A glycine, set in a helix among leucines, isoleucines and alanines, is the most distinctive residue of the site considered here on the flagellar protein FliS from Sphingorhabdus. Having no side chain, it leaves an opening in a largely nonpolar helical surface that is bordered by glutamates, an aspartate and arginines. The binder is a 120-residue nanobody (VHH), examined as a ranked series of variants in which each round makes one substitution in the current lead and is compared with that lead. All structures and binding effects are model predictions, and experiments might show something different.

Target sequence: MLNPNYSRASAHYRTLALSSQIESADPHHLVALLYDELLLCINILTVQASKCDSLLLDPQAHRARSIIVALRAGLNFESGELAETLAGLYAALASELEDRLANPDPLRFAELRAGIESLAAAWKAIAER

Starting nanobody sequence: QVQLVESGGGMVQPGGSLRLSCAASGFLLFFSRISWVRRAPGKGPEWVSTIDQIIGTTDYADSVKGRFTISRDNAKNTLYLQMNSLKPEDTALYYCAKAKPFRPGEYEYWGQGTQVTVSS

Computed backbone of the complex, before any changes:
């Protein structure tokens, strides 16, 4: 349940090339940055969704997948019902992203983006106290 | 193990009030969109009210606006429905339902329901 290797989560975040901000941020701030980067990916994919029959191989799809992997790895510093809730949310996020990449539709991407925005807002509210 | 357990139903005269509760476990209500849905005898499900995640923006069916109030207590992980000025047409089995993440309007978990009966 608990993962004792906090430094793995930090290293994983660094490999996503958020370099200028990652080096000075605490773990909760790093998660917020990952949500912001994910939303940027989703915005680009939304524009591409009107032009393409599939986004499965799009470079922004690859980046979004890597960000979700990093978010899931970051759960190692959380426990209890928060960790269970976020694990469920990230699993659903991964599944819903793949569905929309396979069948691109700007409205369905906008729906996904709104859900990610809500998740990011909830995270910021908890982290700031 | 996601669970939703409703309580607080019963028999009441028209014009009366009831407060329904929905105790949630296995997930945090703060991160979830949760709704009350009712099923009157011989009818399909009817959406009653929703409270959105985080800020807790609320919405209501026209038939209950001004009479019903949805709320939640994040510390107790419990959802409420305060029902005032009850009418015979409010008679139904009331469920709380958890929406699927990232798919508004779709529900993935339901409680067993609590019966509300409004009769003179």
């Amino acid at each position: 349940m608990l993962n004792p290797n906090y430094s793995r989560a930090s290293a994983h975040y660094r490999t996503l090339a958020l370099s200028s901000q990652i080096e000075s941020a605490d773990p909760h701030h790093l998660v917020a940055l990952l949500y912001d980067e994910l939303l940027l990916c989703i915005n680009i994919l939304t524009v591409q969704a009107s032009k393409c029959d599939s986004l499965l191989l799009d470079p922004q799809a690859h980046r979004a997948r890597s960000i979700i992997v990093a978010l899931r790895a970051g759960l190692n510093f959380e426990s209890g019902e928060l960790a269970e809730t976020l694990a469920g949310l990230y699993a659903a996020l991964a599944s819903e992203l793949e569905d929309r990449l396979a069948n691109p539709d700007p409205l369905r991407f906008a729906e996904l983006r709104a859900g990610i925005e809500s998740l990011a807002a909830a995270w910021k509210a908890i982290a700031e106290r | 193990q996601v669970q939703l357990v409703e309580s607080g139903g019963g028999m009441v005269q028209p014009g009366g009030s009831l407060r329904l509760s929905c105790a949630a476990s296995g997930f945090l209500l703060f991160f979830s969109r949760i709704s009350w849905v009712r099923r009157a005898p011989g009818k399909g499900p009817e959406w009653v009210s929703t409270i959105d995640q985080i800020i807790g923006t609320t919405d209501y069916a026209d038939s209950v606006k001004g009479r019903f109030t949805i709320s939640r207590d994040n510390a107790k992980n419990t959802l409420y429905l305060q029902m005032n000025s009850l009418k015979p047409e409010d008679t139904a089995l009331y469920y709380c339902a958890k929406a699927k993440p990232f798919r508004p309007g779709e529900y993935e978990y339901w409680g067993q329901g609590t019966q509300v009966t409004v009769s003179s």

Numbering is sequential along each chain and follows no antibody scheme. In the starting model, all three binding loops of the nanobody reach the target. CDR1 lies against the stretch from target Glu81 to Leu89 and the helix that carries Ala122. CDR2 meets target Ser118 and Ala122, while CDR3 covers the glycine, Gly115, and the neighbouring helix around Glu96.

In round 1, binding with Phe102Tyr is predicted to worsen greatly. In the current lead, this CDR3 phenylalanine sits among target Ala92, Leu93, Glu96, Leu112, Gly115 and Ile116, and forms a backbone hydrogen bond with Arg100. The tyrosine variant cannot be placed reliably on the target. Since tyrosine adds only a hydroxyl, a likely explanation is that this mostly nonpolar pocket offers the group neither room nor a hydrogen-bonding partner. Phe102 is retained.

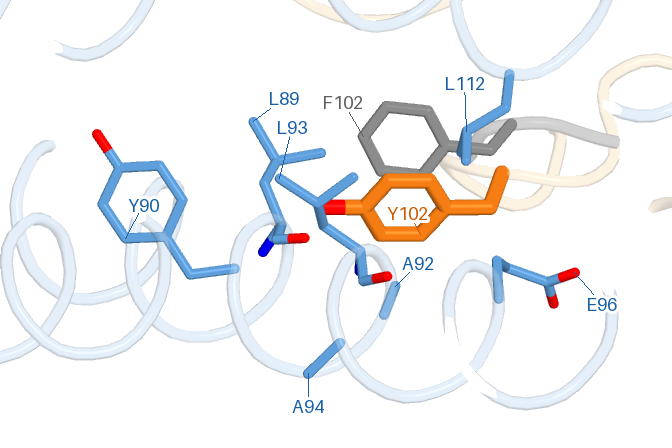
Phe102Tyr overlaid on the lead's pose, with the old side chain in gray, the new one in orange and target residues, including Ala92, Leu93 and Leu112, in blue. Only one of the repeated predictions is pictured each time, with dashes for its possible hydrogen bonds; some don't hold up in repeat predictions, and the text doesn't count them.

Round 2 concerns Phe102Leu, and the computed verdict is strongly destabilizing for binding. The phenylalanine's packing between target Leu93, Leu112 and Ile116 gives way to a complex with no dependable geometry. Leucine is hydrophobic but shorter and branched, so the pocket appears to need the reach and flatness of a phenyl ring as well as a nonpolar occupant. The lead is unchanged.

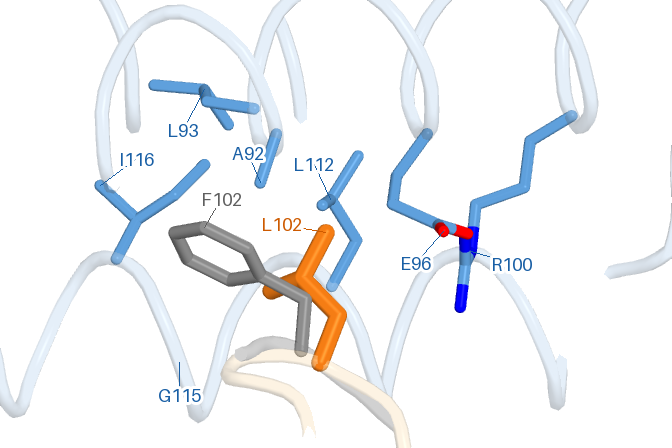
Phe102Leu overlaid on the lead's pose, among target Leu93, Leu112, Gly115 and Ile116.

Ile54Phe, in round 3, can be called neutral for predicted binding. The CDR2 isoleucine rests against target Ser118 and Ala122, and phenylalanine keeps both contacts while also reaching Leu119. The extra nonpolar contact brings no evident benefit, perhaps because accommodating the ring costs as much as it returns. The substitution is not carried forward.

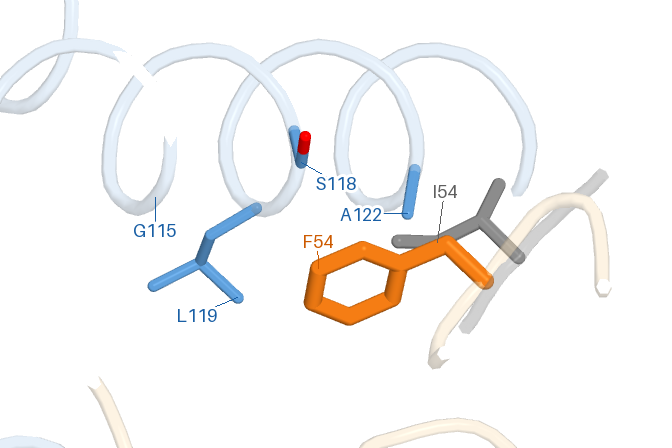
Ile54Phe beside target Ser118, Leu119 and Ala122.

As a result of Ile54Gly in round 4, predicted affinity increases greatly. Where isoleucine lies against target Ser118 and Ala122, glycine only grazes Ala122, so direct contacts do not explain the gain. Glycine permits backbone angles that are unfavourable for other residues, and it may let CDR2 turn beside the helix more comfortably than isoleucine or phenylalanine does. This variant becomes the current lead.

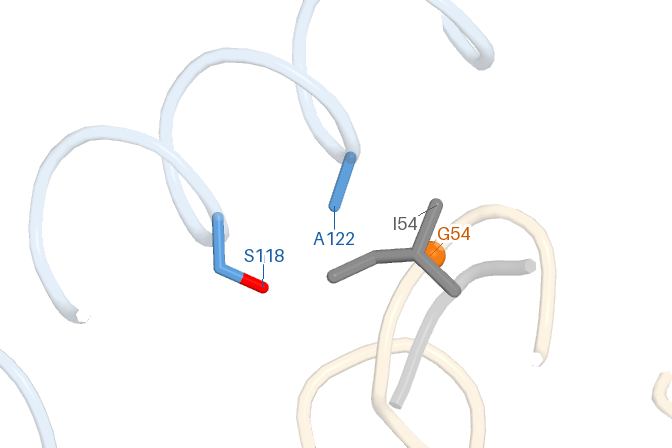
Ile54Gly beside target Ser118 and Ala122.

The modelled consequence of Pro101Leu in round 5 is preserved binding. The CDR3 proline contacts target Leu89 and Ala92, whereas leucine contacts Leu89 and Gly115. At the same time, binder Phe31 loses its contact with Leu89. The larger side chain thus seems to redistribute the nonpolar packing without adding to it, and the lead keeps Pro101.

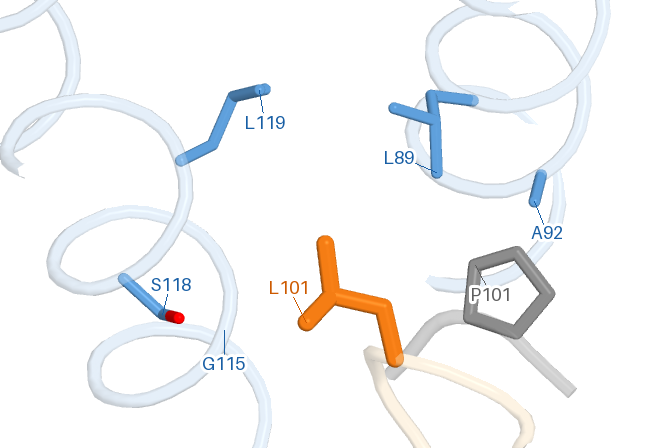
Pro101Leu near target Leu89, Ala92 and Gly115.

In round 6, binding with Arg103Pro is predicted to worsen sharply. This CDR3 arginine lies along target Glu96 and forms salt bridges with Glu96 and Asp99, although it is also near the positive charges of Arg100 and Arg108. No reliable arrangement emerges for the proline variant. Proline removes the charge and constrains the backbone next to binder Phe102, and either effect could be responsible. Arg103 stays.

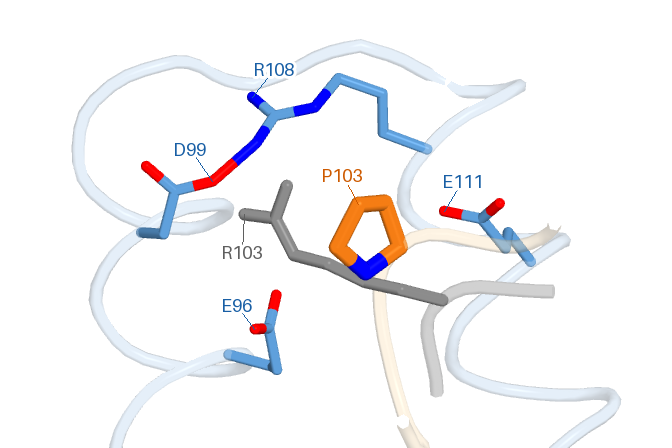
Arg103Pro overlaid on the lead's pose, near target Glu96, Asp99 and Arg108.

For Leu28Met, the substitution in round 7, the computed verdict is neutral for binding. The CDR1 leucine touches target Glu81 and Leu82 and makes a backbone hydrogen bond with Thr85. Methionine preserves these interactions and adds packing against Thr85, while binder Phe31 gains a contact with target Trp123. A flexible nonpolar side chain appears to serve about as well as leucine here, and the lead remains as it is.

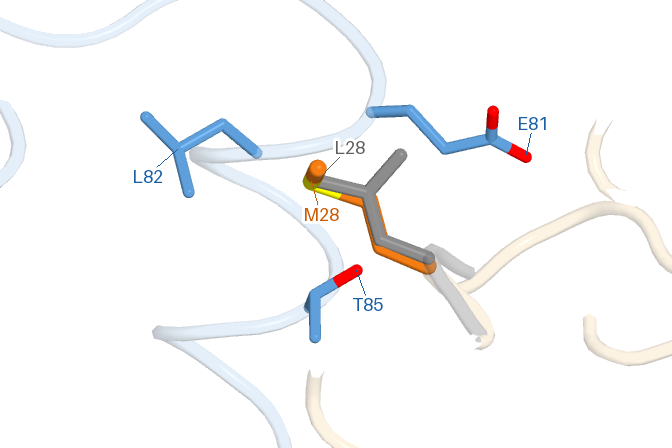
Leu28Met beside target Glu81, Leu82 and Thr85.

Ile55Pro, in round 8, ranks as a predicted gain for binding the target. The CDR2 isoleucine has no persistent target contact, whereas proline lightly brushes Ala121, Ala122 and Ala125. Binder Phe31 again reaches target Trp123, but that contact also appears in the neutral Leu28Met variant and is unlikely to explain the gain alone. More plausibly, proline next to Gly54 settles the loop into a turn that suits this alanine-rich face of the helix. The current lead now carries Ile54Gly + Ile55Pro.

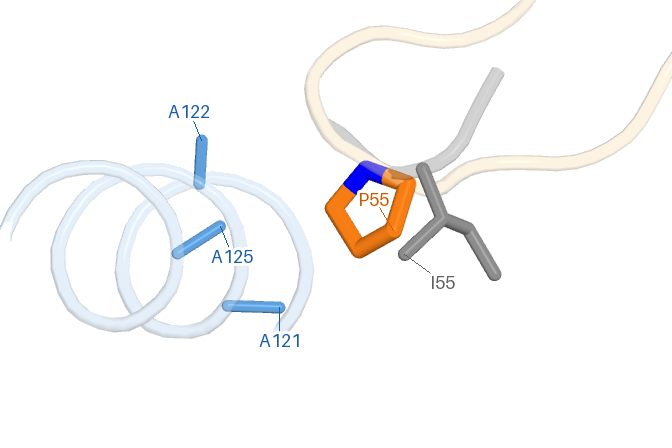
Ile55Pro facing target Ala121, Ala122 and Ala125.

Following Phe30Arg in round 9, predicted affinity holds. In the current lead, the CDR1 phenylalanine covers target Ala122, Ala125 and Ile126, of which arginine retains only Ile126. Elsewhere, binder Arg103 loses both its salt bridge with target Asp99 and its unfavourable proximity to Arg100, changes that may offset each other. The ring at position 30 seems much less critical than the one at 102, but with no advantage from replacing it, Phe30 is kept.

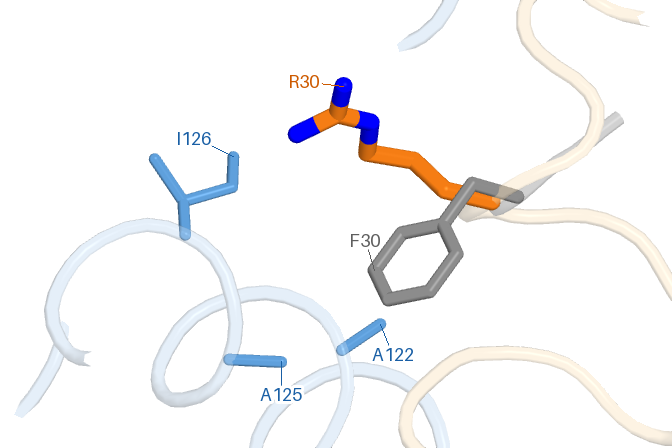
Phe30Arg beside target Ala122, Ala125 and Ile126.

Round 10 applies Phe102Tyr to the current lead, and the predicted consequence is greatly weakened binding. Phenylalanine still occupies the pocket around target Leu93, Leu112 and Gly115, and the tyrosine variant again lacks a trustworthy placement. The changes in CDR2 apparently cannot compensate for a hydroxyl in this pocket, so the substitution is dropped.

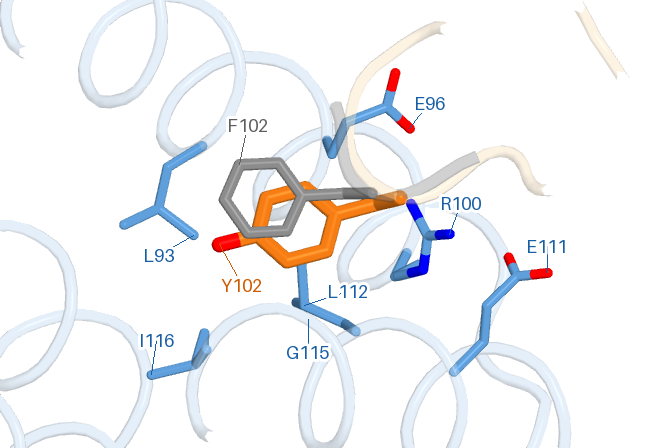
Phe102Tyr overlaid on the lead's pose, with target Leu93, Glu96, Leu112 and Gly115.

In round 11, binding with Gly54Trp is expected to worsen severely. Glycine makes only glancing contact with target Ala122, and with tryptophan the nanobody has no well-defined position on the target. Phenylalanine is no worse than isoleucine in round 3, so size alone is an incomplete explanation. Losing glycine's backbone freedom, now beside Pro55, may combine with the difficulty of fitting an indole ring against the helix. Gly54 is retained.

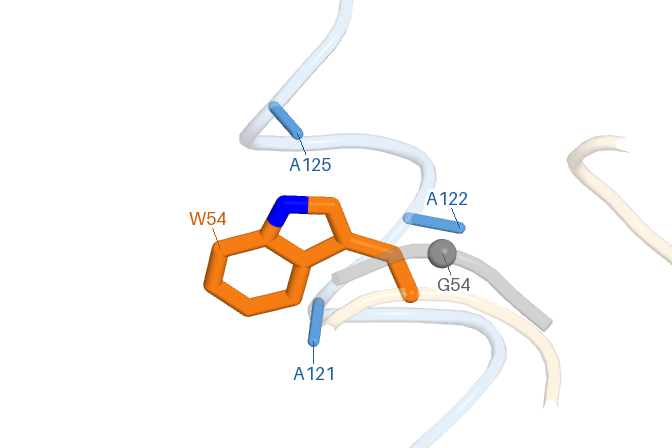
Gly54Trp overlaid on the lead's pose, near target Ala121, Ala122 and Ala125.

Round 12 introduces Gln53Leu, which is computed to be stabilizing for binding. Both side chains at this CDR2 position rest against target Ser118, so a change of partner does not account for the result. Glutamine makes no evident hydrogen bond to the target, and leucine may cover the same surface without the cost of taking an amide out of water. The current lead becomes Gln53Leu + Ile54Gly + Ile55Pro.

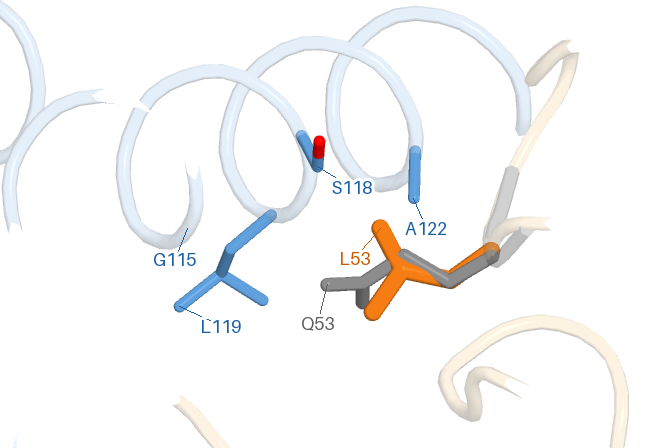
Gln53Leu near target Gly115, Ser118, Leu119 and Ala122.

Pro104Tyr, in round 13, is best described as neutral for predicted binding. The CDR3 proline touches target Glu111, and tyrosine keeps that contact while adding a backbone hydrogen bond to the same residue. A hydrogen bond at the margin of an interface often just replaces one with water, which may be why this one yields no net benefit. The lead keeps Pro104.

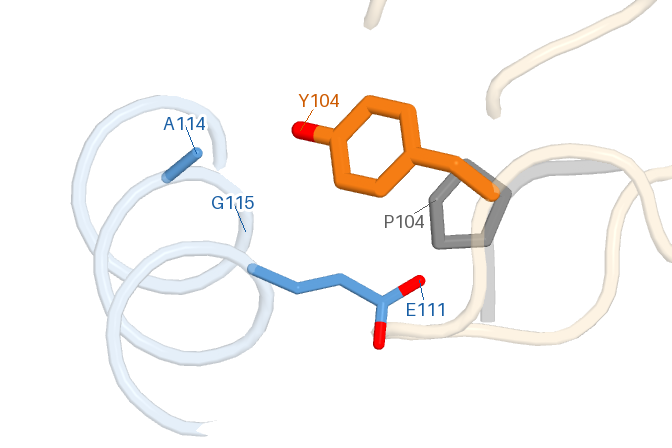
Pro104Tyr beside target Glu111, Ala114 and Gly115.

As a result of Arg103Gln in round 14, predicted affinity decreases steeply. In this lead, the arginine packs against target Glu96 and pairs with its charge, remaining near Arg100 and Arg108 but no longer bridging to Asp99. The glutamine variant gives no reliable complex. Glutamine lacks the backbone restrictions of proline, so the similar outcomes point to what both remove: a long, positively charged side chain that can pair with Glu96. Arg103 is again retained.

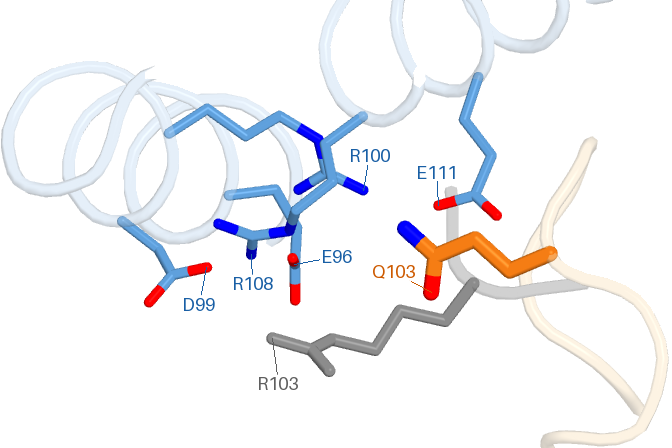
Arg103Gln overlaid on the lead's pose, near target Glu96, Asp99, Arg100 and Arg108.

The modelled consequence of Phe102Tyr in round 15, now in the presence of Leu53, is much weaker binding. Here the nanobody adopts a different pose, in which tyrosine lies against target Ala121 and makes none of phenylalanine's contacts in the pocket around Gly115. This displacement is consistent with a pocket that cannot accommodate the hydroxyl. The current lead stands.

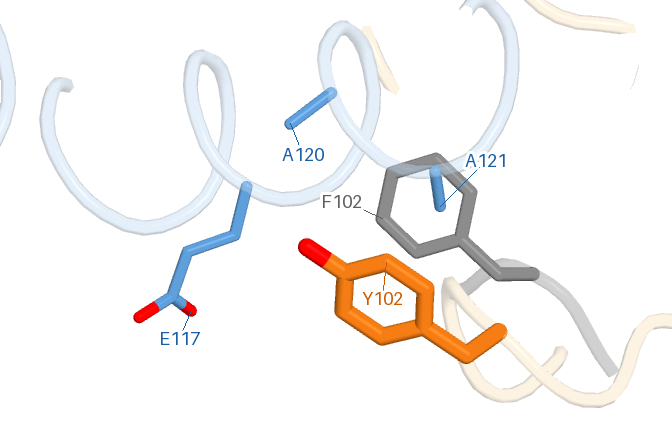
Phe102Tyr with the two binders superposed, near target Glu117, Ala120 and Ala121.

In round 16, binding with Leu28Val is predicted to hold. Valine maintains leucine's contacts with target Glu81 and Leu82 and the backbone hydrogen bond with Thr85, against which it also packs. In CDR2, binder Asp52 gains a hydrogen bond to target Ser118 and binder Leu53 reaches Leu119, without overall benefit. As with methionine, the exact shape of the nonpolar side chain seems to matter little. Leu28 stays in the lead.

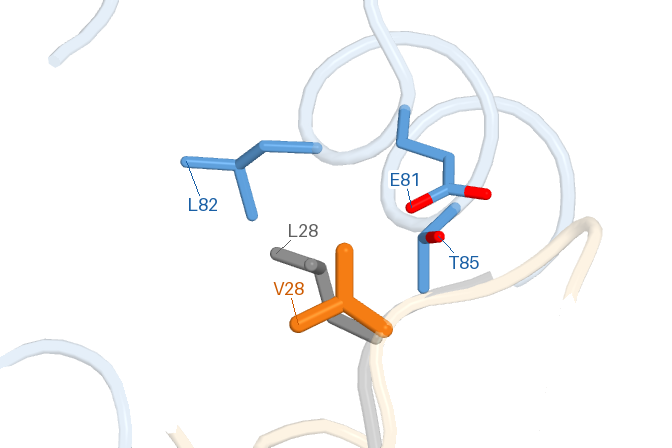
Leu28Val beside target Glu81, Leu82 and Thr85.

The substitution in round 17 is Gly26Ala, and the computed verdict is neutral for binding. The CDR1 glycine only skims target Glu81 and Glu84, while alanine makes a backbone hydrogen bond with Glu81. Glycine makes such a bond in the starting design too, which suggests a peripheral interaction that comes and goes at little cost. Alanine is not adopted.

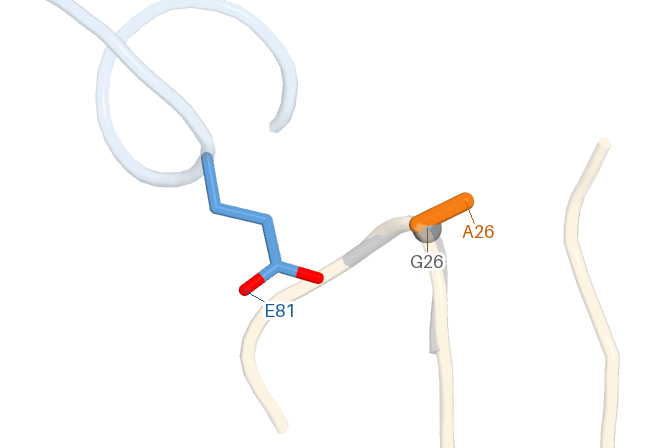
Gly26Ala next to target Glu81.

Leu28Lys, in round 18, ranks as a predicted loss for binding the target. Lysine keeps the contacts with target Glu81 and Leu82 and the backbone hydrogen bond with Thr85, but forms no salt bridge with the glutamate. Binder Asp52 and Leu53 gain the same contacts as in the valine variant, while binder Phe30 loses target Ala125. Given that methionine and valine are tolerated, the likely cost is an unpaired charge beside target Leu82, possibly with a contribution from the reduced Phe30 packing. Leu28 is retained.

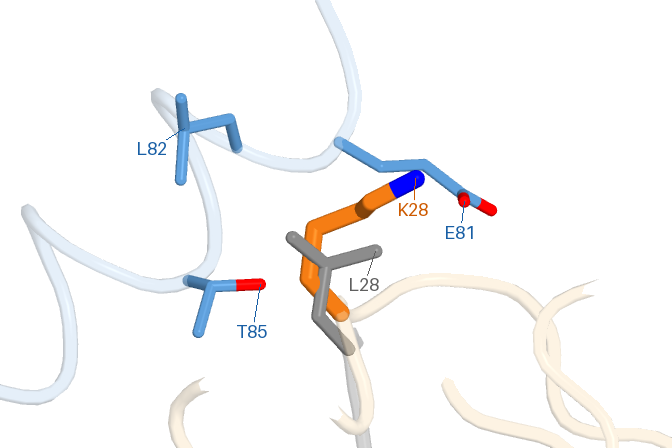
Leu28Lys beside target Glu81, Leu82 and Thr85.

The best design of the series is Gln53Leu + Ile54Gly + Ile55Pro. It is predicted to bind far better than the starting nanobody, and its interface is modelled with confidence.

Final nanobody sequence: QVQLVESGGGMVQPGGSLRLSCAASGFLLFFSRISWVRRAPGKGPEWVSTIDLGPGTTDYADSVKGRFTISRDNAKNTLYLQMNSLKPEDTALYYCAKAKPFRPGEYEYWGQGTQVTVSS

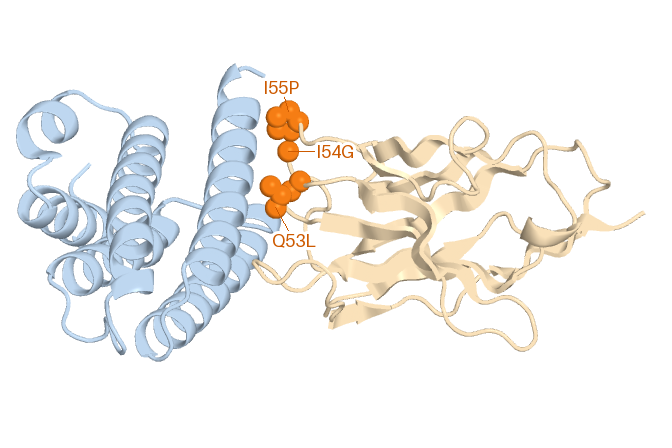
The whole final complex, with FliS in pale blue, the nanobody in pale orange and the side chains that differ from the start as orange spheres.

The predictions favour a binder anchored by CDR3, with phenylalanine at position 102 in the pocket formed around target Gly115 by Ala92, Leu93, Leu112 and Ile116, and arginine at 103 paired with target Glu96. In CDR1, Phe31 covers a broad, mostly nonpolar patch that includes target Leu82, Leu86, Leu89, Leu119, Trp123 and Ile126, although its importance is inferred from contacts alone. In CDR2, the preferred sequence is leucine at 53 against target Ser118, glycine at 54, and proline at 55 against Ala121 and Ala125. The shape of this loop appears to matter more than the extent of its side-chain contacts.

Binder position 28 accepts leucine, methionine or valine, and positions 26, 30, 101 and 104 each tolerate the one alternative examined, with no predicted reward for new contacts. The changes to avoid, according to the predictions, are a hydroxyl or a leucine in place of the plain ring at 102, loss of the arginine at 103, a bulky residue at 54 and a lysine at 28.